# Along the edge of a sheet: a minibinder for an NTF2 fold protein

The surface this binder covers is the exposed edge of a beta sheet, together with the helices and loops beside it. The edge offers backbone hydrogen bonds, and its surroundings mix hydrophobic and polar side chains. It belongs to an NTF2 fold immunity protein domain-containing protein from unclassified Cyanobacteriota, and the sequence here may be one domain of that protein.

Target sequence: MDNQKEIEKLFESRSEKIYEGFQEALNKYNLLDMRIIEFETATSPTKTKILDDLNEVLRENDIQGLYILQFTLIKGRGEECRWKIRLKNGRWIIKCE

Starting minibinder, 92 residues: RRRRRRGEEWLDIRVDNFKDPKTGRYIAKARAELRLPNGEVIEMDYEEVVDDNDVDEGLEVALKLMARLKERVGRLPDDIEITVRRRETEPQ

A model of the two together, with the target as the first chain:
């Protein structure tokens, strides 16, 4: 999973499904009026209930080898989301634009 | 630094989970900045001792801080950001 260009295509082509998957996961935690606008990943898994659910969304969309470490929520729904990838300090930061 | 445009009122919450070096216990600390329409910024902290360095517990602390703010000011703005992070040191 070291092909950045292929991963960028997956995020782009599955953008709506990833967004909707995140919303389903957030619903389990009573966060329906929030949405993830940004998250940062690593190549090693972390163990927490909400992160497991969010990482499962990535797996369900054929994105392997990336594990969400932290994320930022904002209030609001229904905005279009196009996931953009940036590299910063050896980590991938994925932002919804 | 921030790319997103924001209006006159907003709420930012940042949560860090870390190990207290003095006691060895894990702490989830939320810190809020609330900008009111008149330009005033209210800052509030809230923390709890937690069982481990888990993002889920940090998120709960952030939600408790939001409730405390809402009690103090009556209502929260629509523009809310919450960032949940593990601290820089790894847990045991």
């Amino acid at each position: 999973m070291d092909n950045q260009k292929e991963i960028e295509k997956l995020f782009e082509s599955r953008s709506e499904k990833i967004y909707e998957g995140f919303q389903e996961a957030l619903n389990k935690y009573n966060l329906l009026d929030m949405r993830i606008i940004e998250f940062e990943t690593a190549t090693s898994p972390t163990k927490t209930k909400i992160l497991d659910d969010l990482n499962e969304v990535l797996r369900e969309n054929d994105i392997q080898g990336l594990y969400i470490l932290q994320f930022t929520l904002i209030k609001g729904r229904g905005e279009e989301c196009r996931w953009k990838i940036r590299l910063k300090n050896g980590r991938w930061i994925i932002k919804c634009e | 630094r921030r790319r997103r445009r924001r209006g006159e009122e907003w709420l930012d919450i940042r949560v860090d989970n870390f190990k207290d070096p003095k006691t060895g216990r894990y702490i989830a600390k939320a810190r809020a900045e609330l900008r009111l329409p008149n330009g005033e910024v209210i800052e509030m902290d809230y923390e709890e001792v937690v069982d481990d360095n888990d993002v889920d517990e940090g998120l709960e602390v952030a939600l408790k801080l939001m409730a405390r703010l809402k009690e103090r000011v009556g209502r929260l703005p629509d523009d809310i950001e919450i960032t949940v992070r593990r601290r820089e040191t790894e847990p045991q």

At the start, the binder's fourth strand lies along the sheet edge, with I80, I82 and V84 making backbone hydrogen bonds to target K75, L73 and F71. Binder D54, V55 and D56, where a loop enters the first helix, meet the target stretch from T48 to L51.

All structures and outcomes here come from computation, and none has been measured in an experiment. A script chooses the substitutions, always in the binder. Each variant is built on and compared with the best design so far, called the template.

## The first helix and the pairing strand

Q: What does L59F do in the binder's first helix?

A: It gives a poorer predicted binder. L59 only grazes target L31, I50 and L73, and with phenylalanine the model cannot place the binder reliably. That leaves no new contacts to explain the loss.

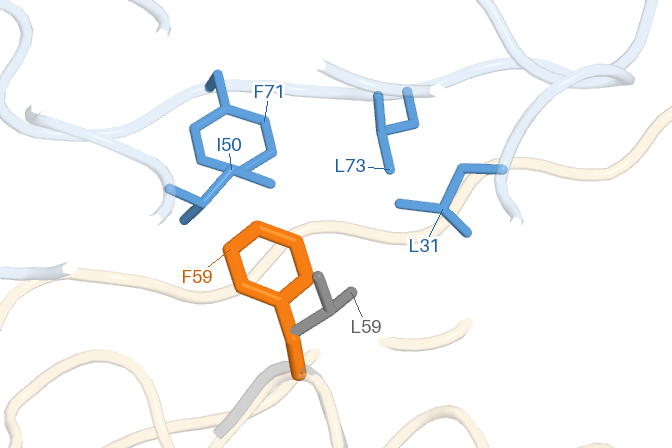
L59F laid onto the earlier design's pose near target L31, I50, F71 and L73, with the old side chain gray, the new one orange and target residues blue. In every panel, a dashed line is a polar contact in that particular model; the text goes by what most predictions agree on, which may be fewer bonds.

Q: How does T83Q fare in the middle of the strand?

A: Predicted affinity rises, and this variant becomes the template. The contacts do not show why. T83 hydrogen-bonds to target T72, whereas Q83 only brushes target F71 and T72, and binder R4 loses its contact with target I74.

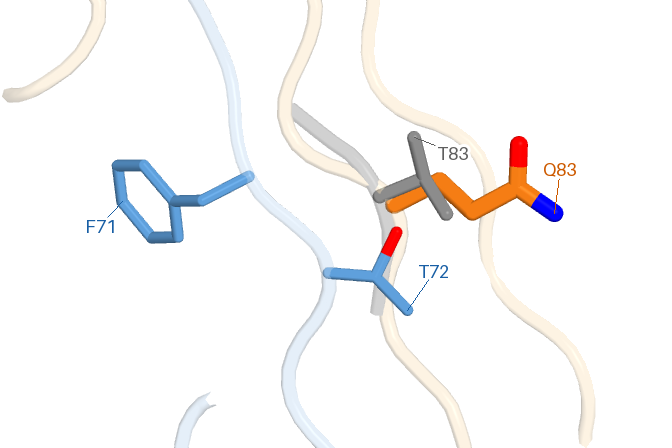
T83Q beside target F71 and T72.

Q: What happens with two aromatics in the strand, I80Y and V84F?

A: The variant ranks far worse. In the template, I80 and V84 rest against target K75 and F71 respectively and pair with their backbones. The variant has no dependable pose, and neither substitution can be blamed alone.

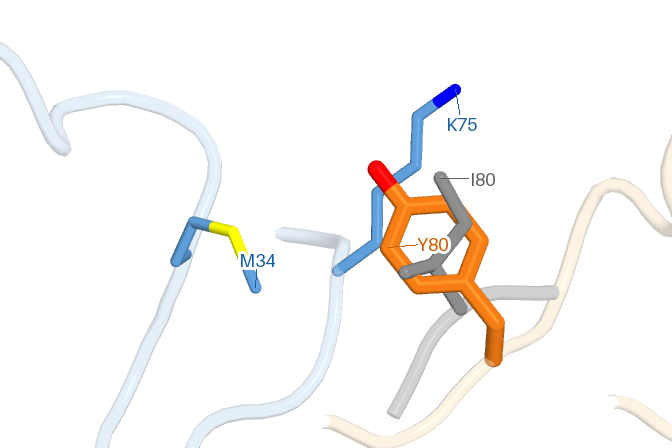
I80Y with target M34 and K75.

Q: And with another aromatic pair in the strand, V84F and R86Y?

A: The modelled interaction gets stronger, and both substitutions are carried forward. F84 keeps valine's backbone bond and packing with target F71 and also reaches target L73. Where R86 leans on target T46, Y86 lies against target T48 and L51 and pairs with the backbone of target L69. Elsewhere, binder D56 gains target Y29, while V55 loses target L51.

The rings probably cover more hydrophobic surface as the strand pairing lengthens, though their separate contributions are unknown.

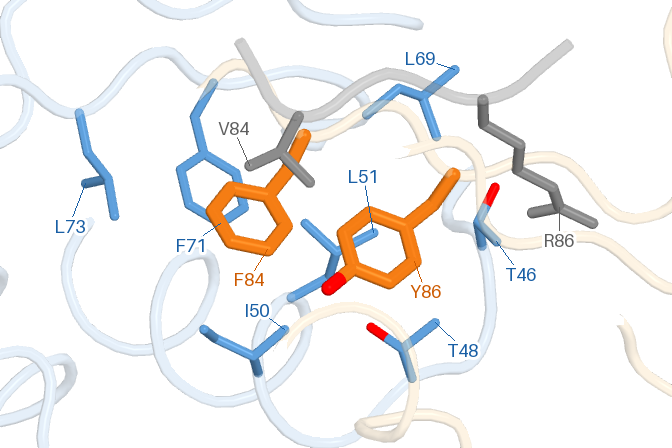
R86Y and V84F among target T46, T48, I50, L51, L69, F71 and L73.

## The helix and the approach to the strand

Q: What follows from D56I in the helix with I80P in the strand?

A: Predicted affinity falls sharply. I56 still touches target Y29 but lacks aspartate's hydrogen bond to the backbone of target I50. P80 loses the pairing and packing with target K75, which may reflect proline's poor fit in strands. The binder shifts: its D52 forms a salt bridge with target K49 and its V55 reaches target Y29 and L31, but its E81 and I82 lose target T72 and M34.

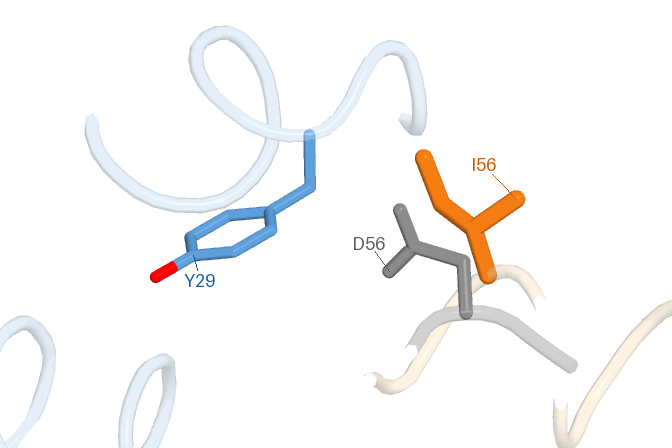
D56I near target Y29, with the old binder laid onto the new pose.

Q: How does the template respond to L59I and I82N?

A: By the model, it becomes less likely to bind. The pose is different, with helix residue 59 trading target L31 for L73. I82 contacts target M34 and pairs with target L73, whereas N82 pairs with and rests on target K75. This suggests the strand has slipped out of register.

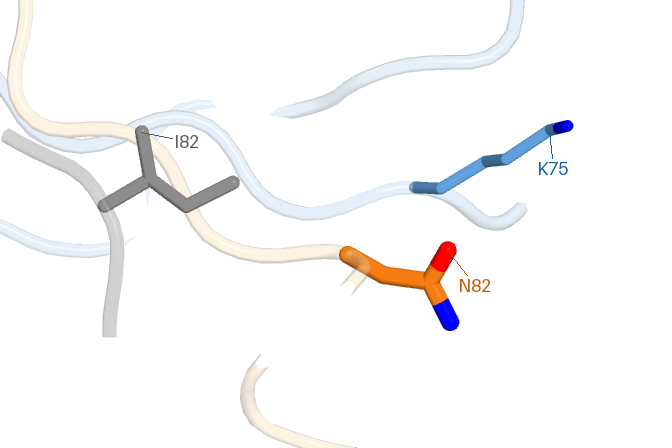
I82N near target K75, with the old binder laid onto the new pose.

Q: What about I82T with R85Y, both in the strand?

A: This is a much poorer predicted binder, and the model finds no convincing placement for it. The substitutions replace an isoleucine that meets target M34 and an arginine that lies along target Q70. Either loss could matter.

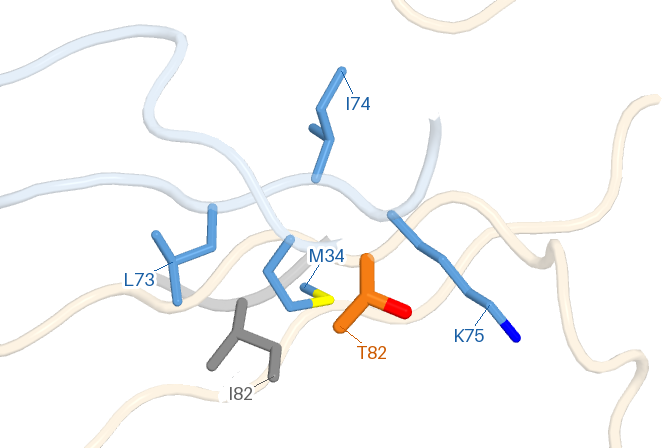
I82T laid onto the earlier design's pose, with target M34, L73, I74 and K75.

Q: What is the effect of D78S, in the loop before the strand?

A: The variant ranks worse. Aspartate and serine alike only skim target K75, so the local contacts offer little explanation. Farther away, binder D56 loses touch with target Y29.

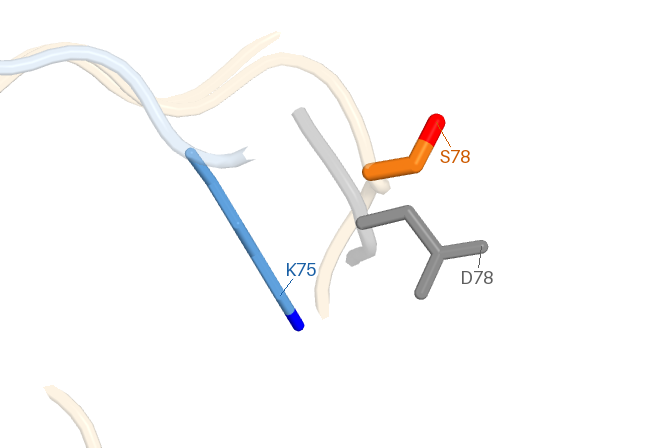
D78S next to target K75.

Q: How do D56I in the helix and R85H in the strand fare together?

A: The modelled interaction weakens. H85 stays against target Q70 and adds a hydrogen bond to it. I56, however, finds no lasting partner, where D56 touches target Y29 and bonds to the backbone of target I50. Both substitutions may contribute.

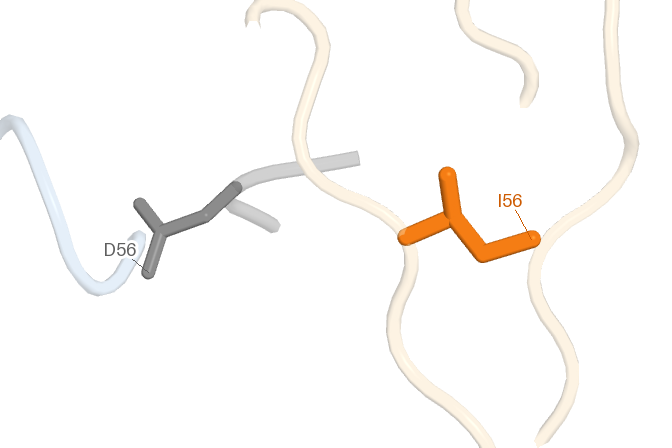
D56I with the old binder laid onto the new pose and no target residue close enough to draw.

## The strand's side chains and the N-terminal loop

Q: What do Q83L and Y86K do to the strand?

A: They make the design far less likely to bind, by the model. L83, like Q83, makes only glancing contact. K86 keeps target T48 but loses tyrosine's packing with target L51 and its backbone bond to target L69. The larger contact change is at 86, though this pair does not isolate it.

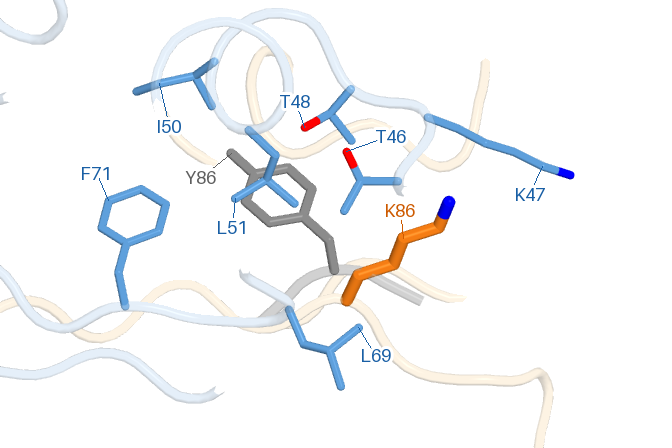
Y86K with target T46, K47, T48, I50, L51, L69 and F71.

Q: How does R4Y, in the binder's N-terminal loop, turn out?

A: Predicted affinity falls. In the current template, R4 again lies against target I74, while Y4 makes no consistent contact. Arginine's long, flexible chain may reach that surface more easily than a ring does.

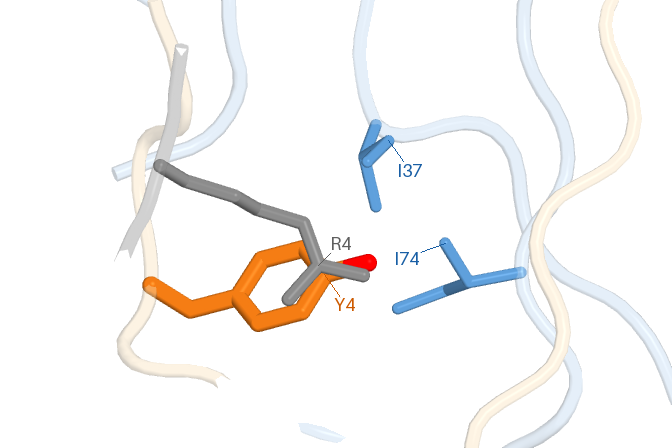
R4Y with target I37 and I74, the old binder laid onto the new pose.

Q: What comes of I82V in the strand?

A: The variant ranks far worse. V82 keeps the backbone bond to target L73 but loses the contact with target M34. Valine suits strands well and is just one carbon smaller than isoleucine, so the likely cause is lost hydrophobic reach.

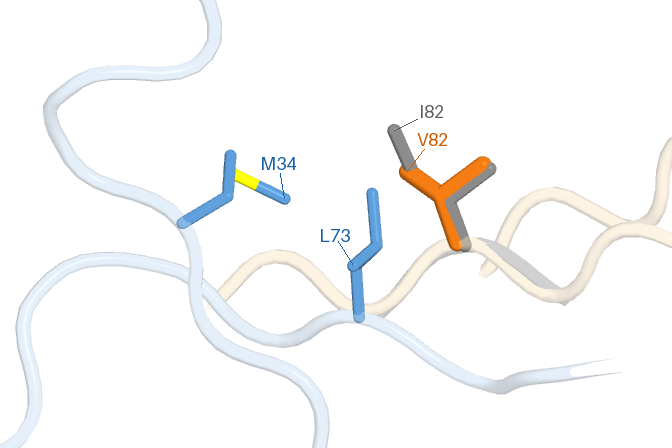
I82V beside target M34 and L73.

## Around the target's T48 to L51 stretch

Q: Where does D56Q in the helix, with R85F in the strand, leave the design?

A: The modelled interaction gets much weaker. Q56 hydrogen-bonds to the backbone of target Y29 instead of I50, while F85, like arginine, rests on target Q70. Binder V55 gains target Y29 and Q83 bonds to target T72, but I80 loses its packing with target K75. The redirected bond at 56 is one possible cause.

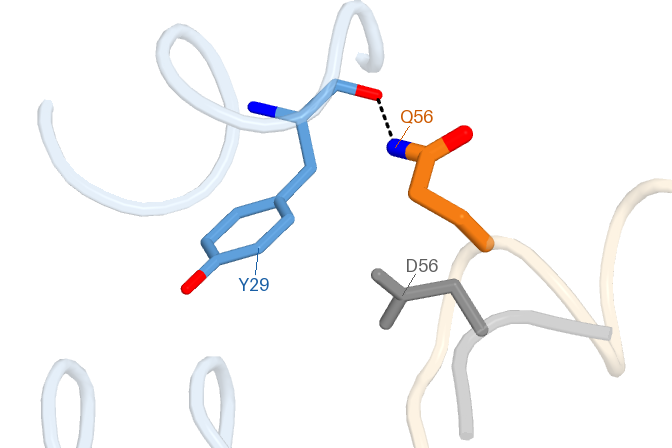
D56Q near target Y29, with the old binder laid onto the new pose.

Q: What does D56L do by itself?

A: Predicted affinity drops steeply, and the binder's placement becomes uncertain. Leucine resembles aspartate in shape, but its side chain cannot hydrogen-bond to the backbone of target I50. Every replacement at 56 comes with a worse ranking, which suggests that this short polar link helps seat the helix.

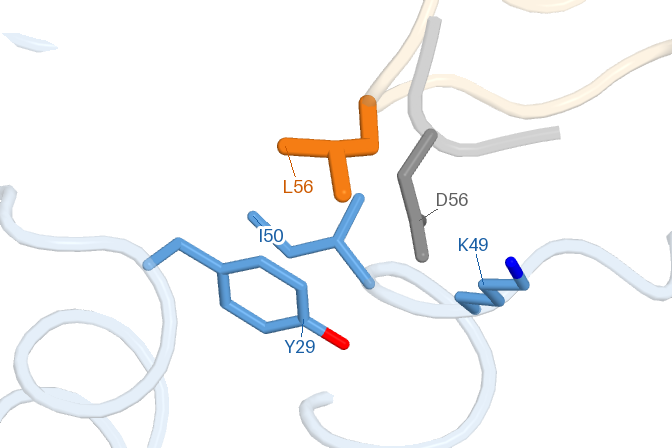
D56L with target Y29, K49 and I50.

Q: And Y86S by itself, near the end of the strand?

A: The result is a far poorer predicted binder. S86 only brushes target T46, T48 and L69, without tyrosine's packing on target T48 and L51 or its backbone bond to L69. Lysine also loses that bond, so the ring may help hold this end of the strand in place.

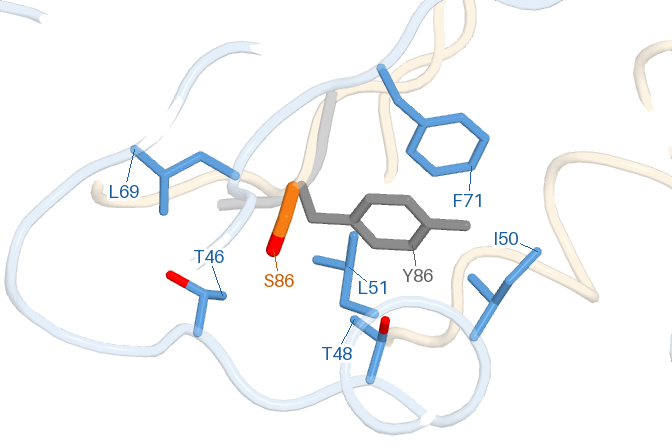
Y86S among target T46, T48, I50, L51, L69 and F71.

Q: What happens with N53R in the loop before the helix and Q83T in the strand?

A: The variant ranks better and becomes the template. N53 hardly reaches target K47, whereas R53 settles against target T48. The restored T83 both touches and hydrogen-bonds to target T72. Binder V55 takes over target Y29 from D56, L59 eases off target L31, and I80 loses its backbone bond to target K75.

Since glutamine outranks threonine in the starting design, the gain may come from R53 or from the changed surroundings of position 83.

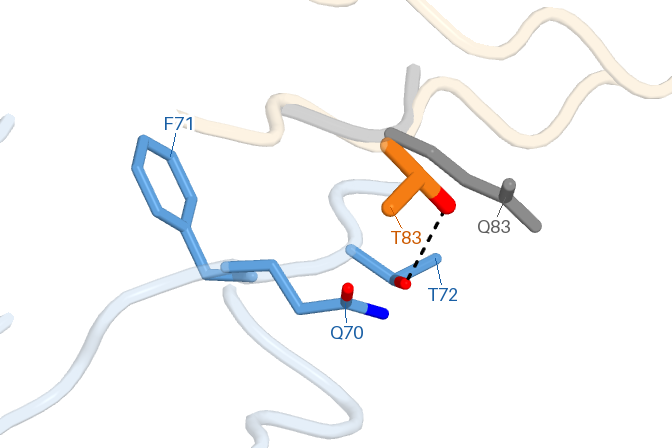
Q83T with target Q70, F71 and T72.

## The sheet edge and the hydrophobic patch beside it

Q: How does R85H fare alone on this template?

A: By the model, binding becomes far less likely. H85 keeps arginine's contact with target Q70 and adds a hydrogen bond, while binder D54 loses its packing against target K49. These changes hardly account for so large a drop, although arginine's length or charge may matter.

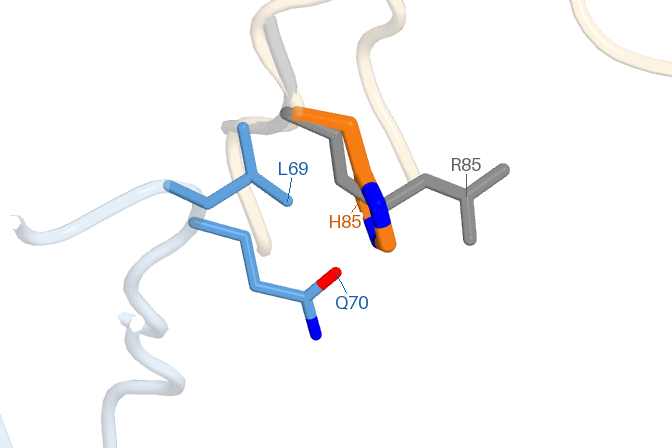
R85H beside target L69 and Q70.

Q: What do L59F in the helix and I80Y in the strand do together?

A: Predicted affinity is about unchanged, so the template stays. F59 sits against target L31 and Y80 against target M34 and K75, where their predecessors make only faint contacts. Binder I82 also gains packing with target L73. However, E81 loses target T72 and Y86 loses its backbone bond to target L69, so gains and losses may cancel. Both rings are tolerated in this setting, despite their earlier results.

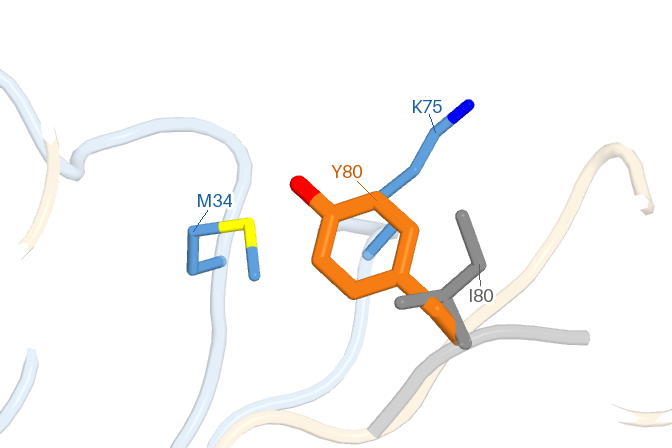
I80Y alongside target M34 and K75.

Q: And V55F in the helix with I80Y?

A: The variant ranks about level with the template and is not kept. F55 retains valine's contacts with target Y29 and I50 and adds target L31 and F71. Y80, like I80, only grazes the sheet edge, and binder I82 gains packing with target L73. Possibly offsetting this, binder D54 loses its packing and salt bridge with target K49, and binder R87 comes close to the similarly charged target R91.

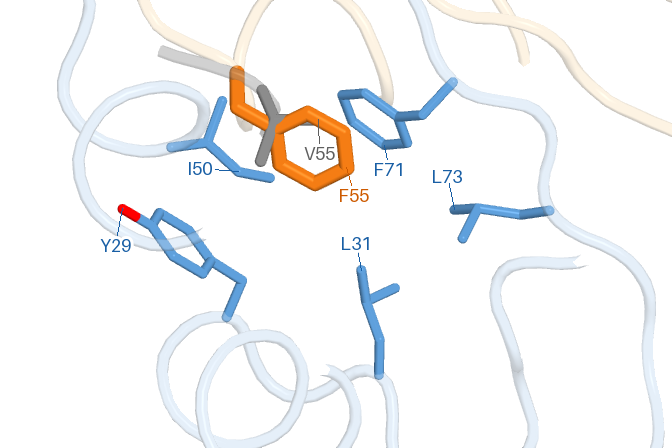
V55F among target Y29, L31, I50, F71 and L73.

## What this target wants from a binder

The best design overall carries N53R, V84F and R86Y, with position 83 back at threonine. It is a far better predicted binder than the starting design, and its interface is modelled with confidence.

Final sequence: RRRRRRGEEWLDIRVDNFKDPKTGRYIAKARAELRLPNGEVIEMDYEEVVDDRDVDEGLEVALKLMARLKERVGRLPDDIEITFRYRETEPQ

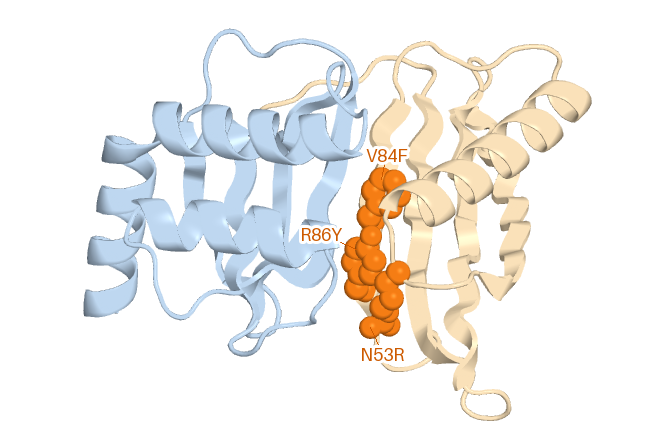
The whole final complex, with the target pale blue, the binder pale orange and the side chains that differ from the start as orange spheres.

The predictions favor a strand whose positions 82, 84 and 86 pair with the backbones of target L73, F71 and L69 and carry substantial hydrophobic side chains. That means isoleucine at 82, phenylalanine at 84 over target F71 and L73, and tyrosine at 86 against target T48, I50 and L51. Single substitutions support I82 and Y86, while F84 is tested only in pairs. Between them, arginine is preferred at 85, along target Q70, and the choice of threonine or glutamine at 83 remains open.

Beside the strand, the predictions favor aspartate at binder position 56. Its neighbours in the best design are R53 against target T48, D54 in a salt bridge with target K49, and V55 against target Y29 and I50.

The model argues against shortening I82, removing the ring at 86, putting histidine at 85 or making 56 hydrophobic. Extra aromatics at 55, 59 and 80 bring no net predicted gain in the combinations tried, so each new contact needs weighing against what the rest of the interface gives up.